Designing a nanobody against an IS110 family transposase

This site on an IS110 family transposase from Corynebacterium poses a problem of competing chemistries. Lysines and arginines share a surface of helix, strand and loop with a few hydrophobic and acidic residues. Their charged tips are comfortable in water, while their long stems are largely nonpolar, so a binder has to repay the cost of stripping water from whatever it covers.

Target sequence: MAYDFVIGMDVGKYFHHACVLDPQGRQVLSKRINQHEGSLRKIFGKFLTSDAEVLVVVDQPNNIGRLTVTVAQAIGADVRYLPGL

Starting nanobody (VHH): EVKLVESGGGLVQPGGSLRLSCAASGSIVTIEDMGWYRQTPGKQRDLVADIEDDGSLLYGDSVKGRFTISRDNTKNTVYLQMNSLKPEDTAVYYCYGFIDGEGFYWGQGTQVTVSS

In silico complex, binder last:
């Protein structure tokens, strides 16, 4: 399944760095996002509109990444972890 | 209930300009982000432009340098100035707004057609 957007999340304790790629692999957004549910819903929701297929890729699945994963799943994005990064 | 109403769409020749407006009504809370998407038949939906309540801006690569987004926070209104229009910009343009705790609200769309 091809995704309309891929959102790479470099998760941190206080904030994250989000990088959004289009289907051609071009970066459409690079932004620092606070560790806050509303901020995460905002960034993911901008790309999950209507029929868009979105993949969120999280670099750490542990406690630090848990809010990011939980929000992404709650709004209907697929979630994947970066292998060995 | 928040309602978003777009206006300013229409038919324009290549190289021309249009200004879209989107006014939010029915809300007494701050709308954090406002912006525009566009939908072209048979193509993926594009994020055109986004502006946060603090003035932070985002543009899609295909419109950078040609489109300008702005907002009037006292009127909960967002504007899209569209210059140097190309046939590829033909689409239905949808306004949106984000409210923390409520999520995204969407307009019904306004047609922009760029054709000779």

Residues are numbered sequentially along each chain, without an antibody numbering scheme. All structures here are computed, and every verdict on binding is a prediction drawn from scoring a modelled interface, with nothing measured. Each step mutates the best design so far, called the parent, and is compared with it. The starting nanobody has no reliably modelled position on the target.

Step 1. Phe104→Tyr, in the nanobody's CDR3 loop, is predicted to boost binding greatly. The complex now takes on a definite arrangement, with Tyr104 lying against the target helix at Lys42, Gly45 and Lys46 and hydrogen bonding to the backbone of Lys42 and Lys46. Glycine has no side chain, so it plausibly lets a flat ring come close, while the added hydroxyl offers a polar anchor. This design becomes the parent.

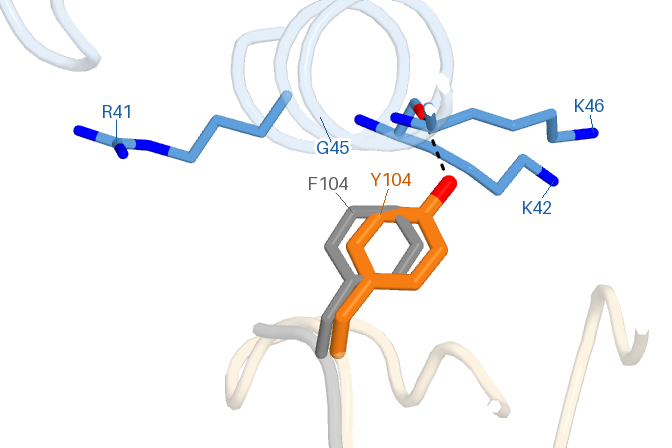
Phe104→Tyr, with the old side chain in gray, the new one in orange, and target Arg41, Lys42, Gly45 and Lys46 in blue. Only one of the repeated predictions is pictured each time, with dashes for its possible hydrogen bonds; only those that persist from model to model count as bonds in the text.

Step 2. Leu58→Ile, in CDR2, gives a far poorer predicted binder. Leu58 rests against Val28 on a target strand, whereas the isoleucine variant cannot be placed with confidence. The two side chains are equally large and similarly hydrophobic, so shape is the likely issue: isoleucine branches closer to the backbone. The parent keeps leucine.

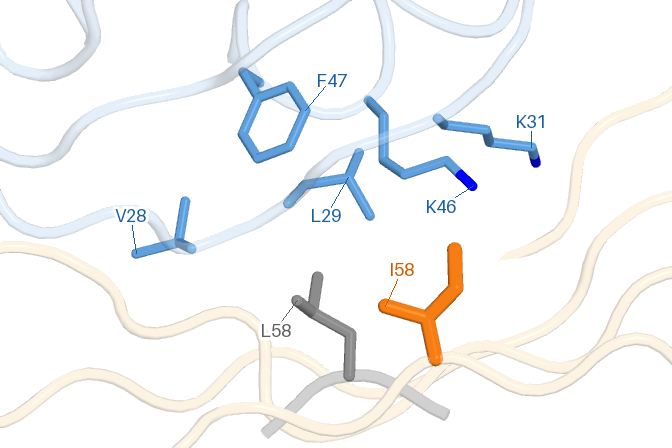
Leu58→Ile, shown with target Val28, Leu29 and Phe47.

Step 3. With Asp100→Tyr, in CDR3, the modelled interaction gets much weaker. Asp100 only grazes target Gly38, yet replacing it leaves no dependable model of the complex. So faint a contact does not explain the loss, although added bulk or the removal of negative charge near a basic surface could contribute. Asp100 stays.

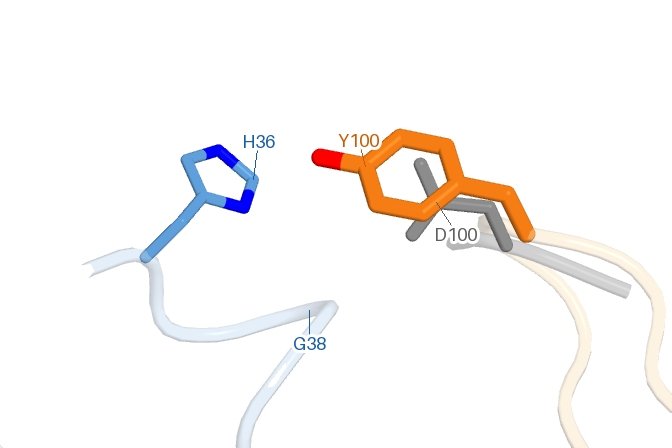
Asp100→Tyr beside target His36 and Gly38.

Step 4. Asp50→Tyr, in CDR2, is predicted to bind far worse. Asp50 sits against target Lys46 and forms a salt bridge with it, a close pairing of opposite charges. Tyrosine has no charge to offer and needs more room, which may be why the variant finds no settled position. The mutation is dropped.

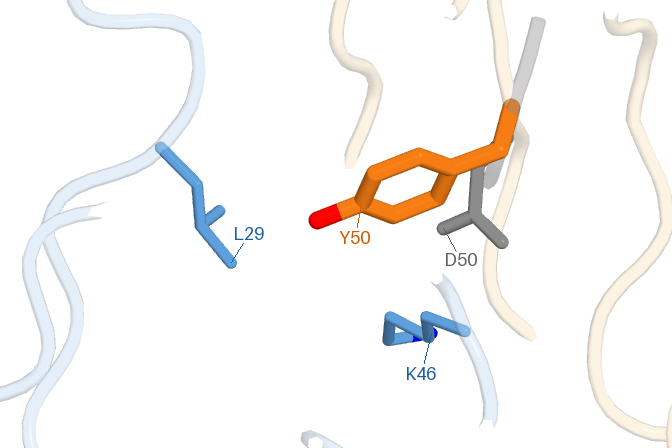
Asp50→Tyr with target Leu29 and Lys46.

Step 5. Tyr104→Asn, in CDR3, is greatly inferior by the score. The tyrosine's packing and backbone hydrogen bonds along the target helix give way to an uncertain placement. Asparagine can form hydrogen bonds, but it probably lacks the reach and broad face needed here. The parent is unchanged.

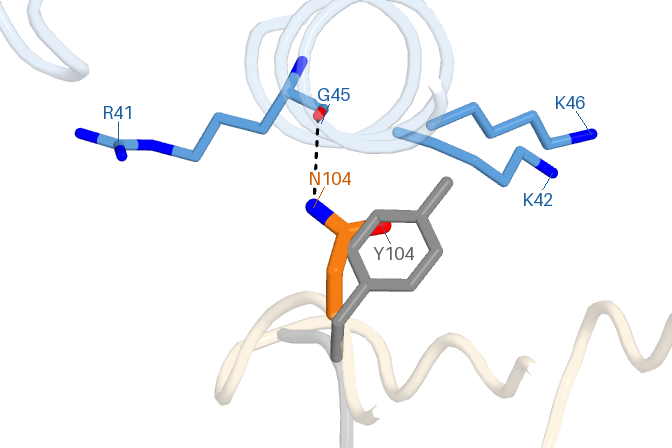
Tyr104→Asn next to target Lys42, Gly45 and Lys46.

Step 6. Tyr104→Gln is also predicted to diminish binding sharply. Glutamine carries the same amide as asparagine on a longer arm, but again no credible complex emerges. Extra reach apparently cannot replace a rigid ring spread across target Lys42, Gly45 and Lys46. Tyrosine is retained.

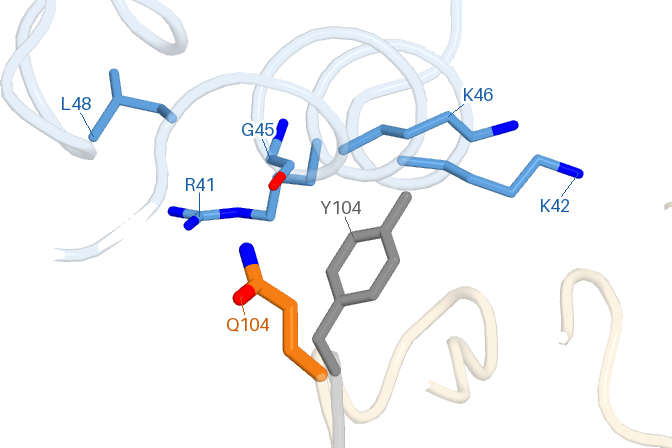
Tyr104→Gln, with the variant laid onto the parent's pose near target Lys42, Gly45 and Lys46.

Step 7. Asp33→Lys, in CDR1, makes a much poorer predicted binder. Asp33 nestles against target Lys42 and Lys46 and pairs with their charges. Reversing its charge should turn attraction into repulsion, which fits the disappearance of a well-defined binding mode. The parent stands.

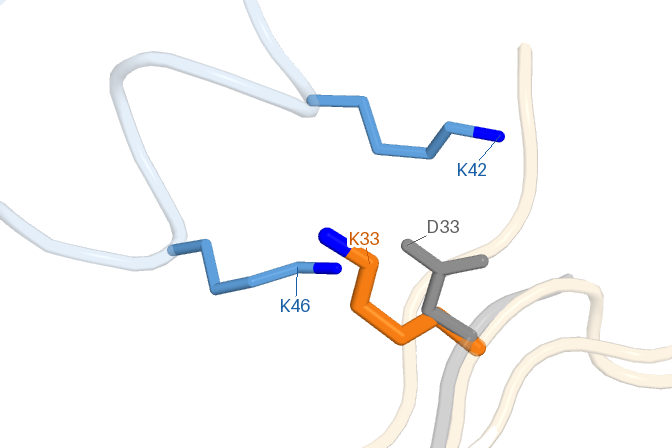
Asp33→Lys, superimposed on the parent's pose beside target Lys42 and Lys46.

Step 8. Under Asp33→Arg, the modelled interaction again becomes far weaker. Arginine spreads its positive charge over a wider group than lysine does, but it cannot replace the salt bridges to target Lys42 and Lys46, and the nanobody's position is unresolved. Both charge and length may count against these substitutes. Asp33 remains.

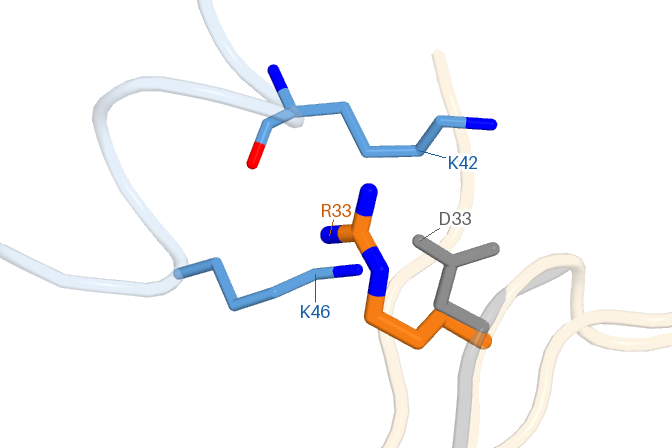
Asp33→Arg, overlaid on the parent's pose with target Lys42 and Lys46.

Step 9. Ser56→Asp in CDR2 and Ile99→Val in CDR3, made together, are predicted to bind better than the parent. Ser56 has no lasting contact with the target, whereas Asp56 forms a salt bridge with Lys31 on a target strand. Position 99 makes no consistent contact before or after. The new charge pair is the more visible explanation, but neither mutation is tested alone, so the credit cannot be assigned. Both pass into the new parent.

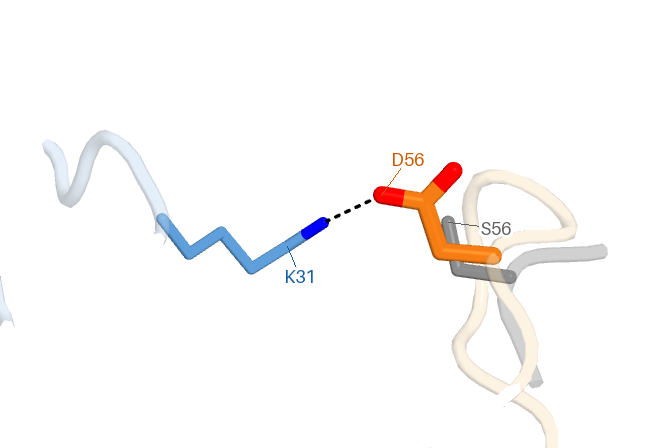
Ser56→Asp, one of this step's mutations, with target Lys31.

Step 10. Asp33→Glu, in CDR1, is predicted to diminish binding greatly. The negative charge is preserved, yet the arrangement that pairs Asp33 with target Lys42 and Lys46 is no longer modelled with confidence. Glutamate is longer by just one methylene group. Taken with the lysine and arginine results, this suggests that the position needs a short side chain that holds its charge in a precise spot. Aspartate is kept.

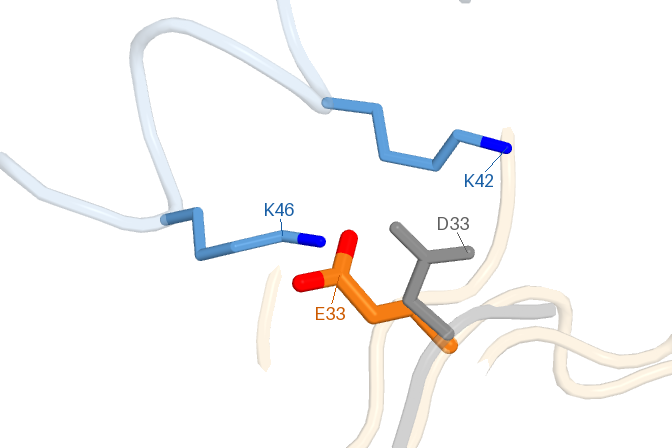
Asp33→Glu, placed on the parent's pose near target Lys42 and Lys46.

Step 11. Tyr104→Asp, in CDR3, yields a far poorer predicted binder. An acid might seem a natural neighbor for target Lys42 and Lys46, but the variant has no trustworthy placement. Tyrosine uses these lysines for packing and backbone hydrogen bonds, jobs that a small, strongly hydrated carboxylate probably cannot take over. The parent carries on.

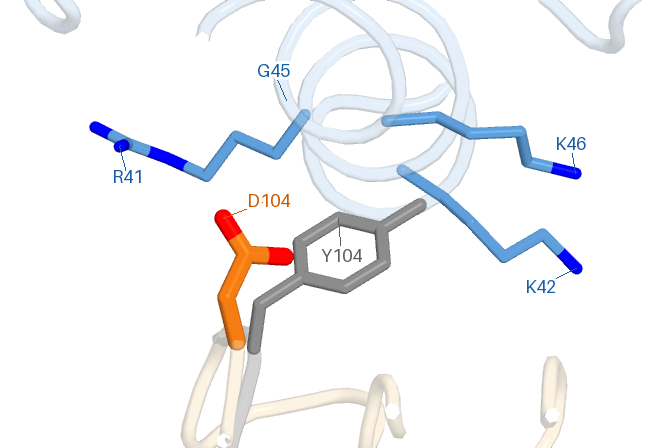
Tyr104→Asp, laid onto the parent's pose by target Lys42, Gly45 and Lys46.

Step 12. Tyr104→Arg is predicted to bind much worse. Arginine has length, a flat end and hydrogen-bond donors, but no convincing complex replaces the one in which tyrosine covers the target helix. Like the other non-aromatic substitutes it lacks the ring, and it would also bring positive charge to an already basic patch. Tyr104 stays.

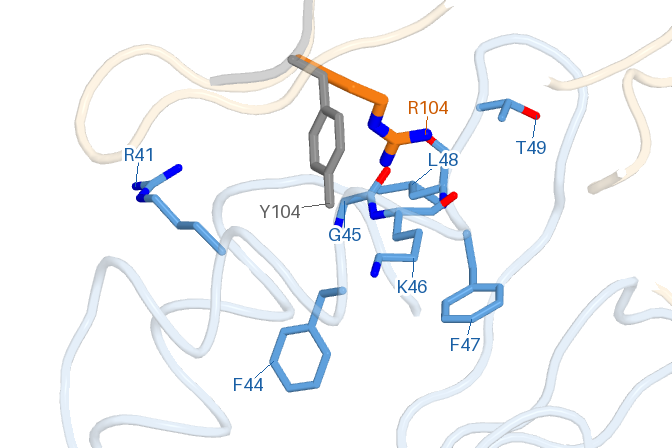
Tyr104→Arg, superimposed on the parent's pose near target Arg41, Gly45 and Lys46.

Step 13. By the score, Leu58→Phe in CDR2 is far inferior. Phe58 keeps the contact with target Val28 and extends it to Leu29, but contacts vanish elsewhere. Nanobody Gln44 loses its hydrogen bond to the backbone of target Asp51, nanobody Asp61 its salt bridge to target Arg26, and Tyr104 its hydrogen bond to the backbone of target Lys46. The larger ring may nudge the whole nanobody out of register, so that a local gain carries a wider cost. Leucine is retained.

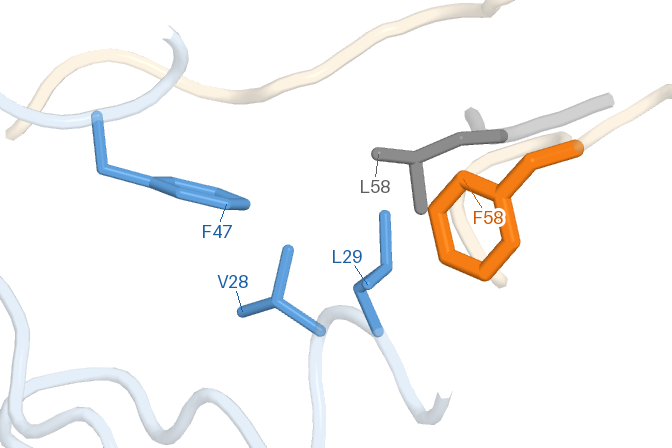
Leu58→Phe against target Val28, Leu29 and Phe47.

Step 14. With Asp50→Ala, in CDR2, the modelled interaction gets weaker. The packing and salt bridge with target Lys46 are gone, and the nanobody adopts a different pose in which Ala50 merely brushes target Asn34. Since both a small and a large uncharged replacement lose ground, the carboxylate itself probably matters, and the bulk of tyrosine is unlikely to be the whole story. Asp50 is kept.

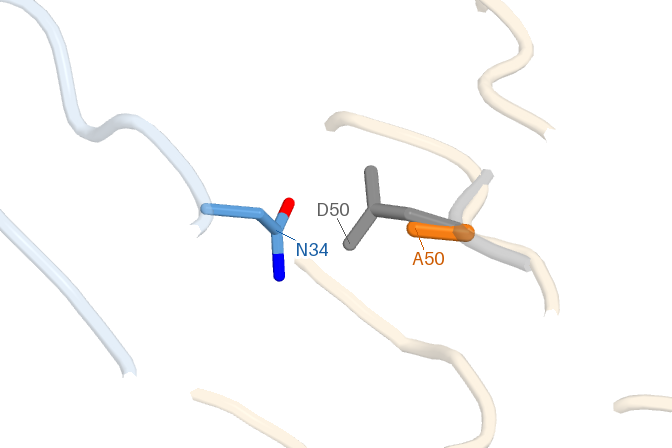
Asp50→Ala, with the parent laid onto the variant's pose near target Asn34.

Step 15. Tyr104→Phe, restoring the original CDR3 residue, is predicted to bind far worse. The ring still lies across target Lys42, Gly45 and Lys46, but its backbone hydrogen bonds disappear. Nanobody Gln44 also loses its hydrogen bond to the backbone of target Asp51, while nanobody Leu58 and Trp106 come away from target Val28 and Thr49, respectively. Only the hydroxyl has been removed, which suggests that it helps seat the entire interface. The parent keeps tyrosine.

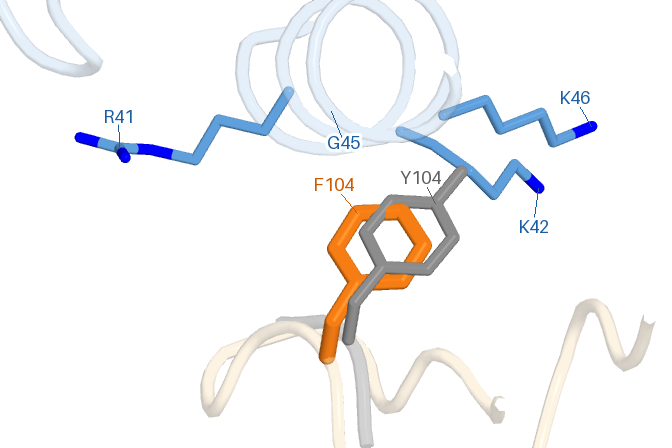
Tyr104→Phe alongside target Lys42, Gly45 and Lys46.

Step 16. Asp50→Tyr and Leu58→Val, combined in CDR2, give a much poorer predicted binder. The parent's salt bridge to target Lys46 and its packing against target Val28 give way to an ill-defined complex. Asp50→Tyr is already very costly alone in step 4, so this result says little about valine at position 58. Neither mutation is carried forward.

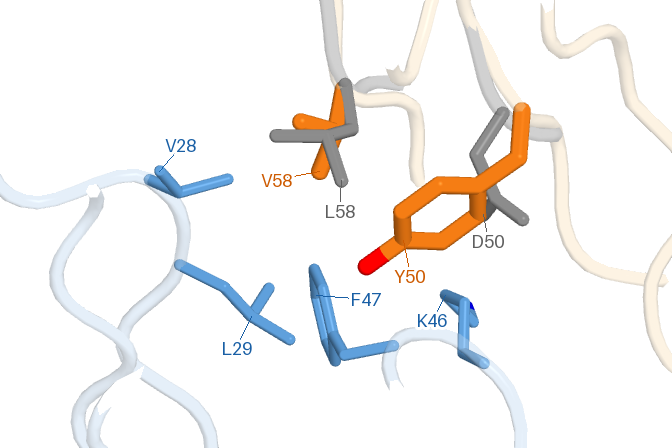
Asp50→Tyr and Leu58→Val, overlaid on the parent's pose with target Val28, Leu29, Lys46 and Phe47.

Step 17. Glu32→Asp, in CDR1, is predicted to diminish binding severely. Glu32 forms a salt bridge with target Lys42, and with the shorter acid the nanobody is no longer reliably positioned. Aspartate may simply fall short of the lysine. Neighboring position 33 prefers the shorter acid, so each charge seems to need its own reach. Glu32 remains.

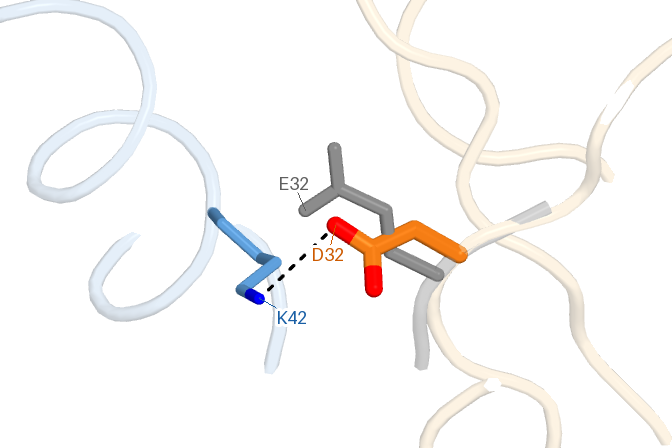
Glu32→Asp near target Lys42.

Step 18. Phe98→Glu, in CDR3, is greatly inferior by the score. Phe98 leans against target Arg41 and Lys42, and although glutamate could in principle pair with either, the variant settles into no clear binding mode. An aromatic face can cover the nonpolar stems of basic residues, and that coverage appears to be worth more here than another negative charge. The parent is unchanged.

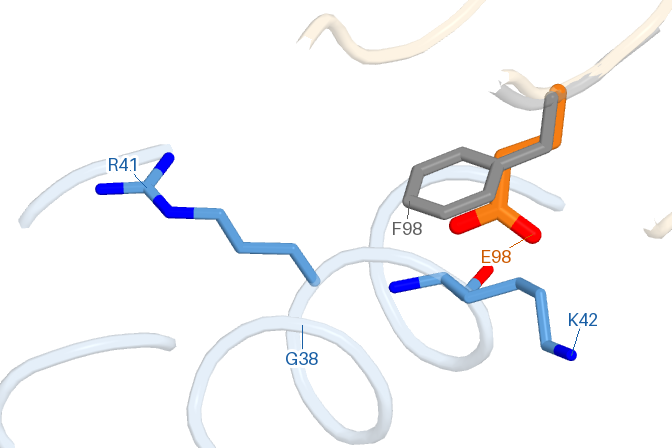
Phe98→Glu, placed on the parent's pose beside target Gly38, Arg41 and Lys42.

Step 19. Glu52→Met, in CDR2, produces a better predicted binder. Glu52 lies against target Lys31 and forms salt bridges with Lys31 and Lys46. Met52 gives up those charge pairs, keeps the packing against Lys31 and adds contact with target Leu29. Nanobody Asp33 also stops packing against target Lys46, though their salt bridge persists. A plausible reading is that other nanobody acids already satisfy both lysines, leaving a flexible hydrophobic side chain more useful at this spot. The mutation is kept.

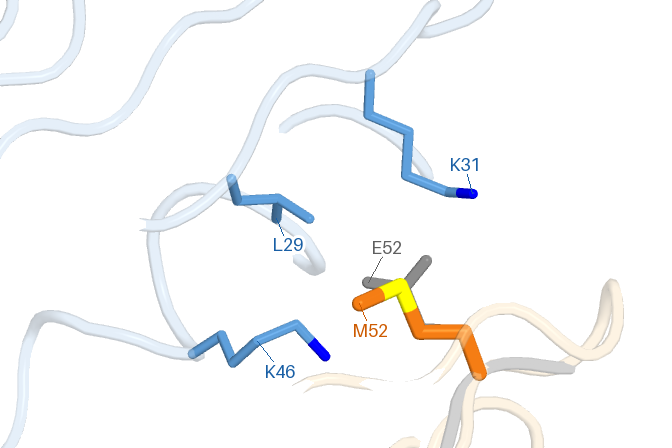
Glu52→Met with target Leu29, Lys31 and Lys46.

The design from step 19 is the best overall, carrying Glu52→Met, Ser56→Asp, Ile99→Val and Phe104→Tyr. It is predicted to bind far better than the starting nanobody, and its interface is modelled with confidence.

Final nanobody: EVKLVESGGGLVQPGGSLRLSCAASGSIVTIEDMGWYRQTPGKQRDLVADIMDDGDLLYGDSVKGRFTISRDNTKNTVYLQMNSLKPEDTAVYYCYGFVDGEGYYWGQGTQVTVSS

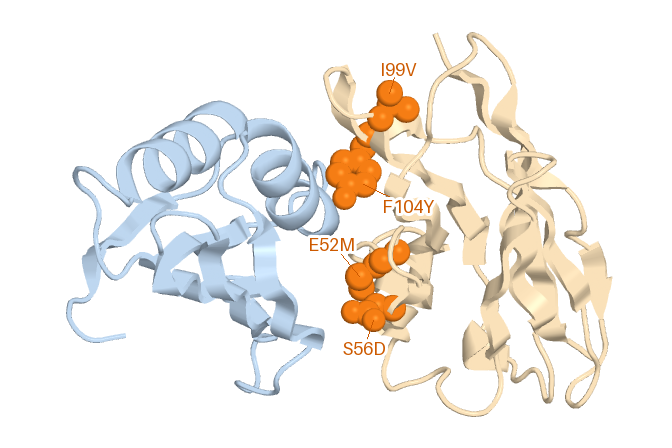
The whole final complex, with the target in pale blue, the nanobody in pale orange, and side chains that differ from the start as orange spheres.

What the predictions favor on the target helix is aromatic coverage together with precisely placed acids. Nanobody position 104 needs tyrosine, apparently for both its ring and its hydroxyl, and Phe98 covers target Arg41 and Lys42. Among the acids, nanobody Glu32 reaches target Lys42, Asp33 pairs with Lys42 and Lys46, and Asp50 pairs with Lys46.

Along the target strand, the predictions favor well-fitted hydrophobic side chains: leucine at nanobody position 58 against Val28 and Leu29, and methionine at 52 against Leu29 and Lys31. Nanobody Asp56 pairs with target Lys31, though its benefit is seen only together with Val99.

Other nanobody residues support the modelled interface without being tested. In CDR2, Asp53 and Asp54 pair with target Lys42 and Lys31, respectively. In the framework, Tyr37 hydrogen bonds to the backbone of target Lys46 and joins Trp106 against target Thr49, Leu47 meets target Phe47, Gln44 hydrogen bonds to target Asp4 and the Asp51 backbone, and Asp61 pairs with target Arg26 despite lying near the like charge of target Asp22.

The predictions argue against positive charge at nanobody position 33, changing the length of the acids at 32 and 33, removing the acid at 50, putting tyrosine at 100, or trading Leu58 for isoleucine or phenylalanine. They also argue against answering every basic residue with an acid, since positions 52, 98 and 104 all fare better with an uncharged side chain that lies against the target.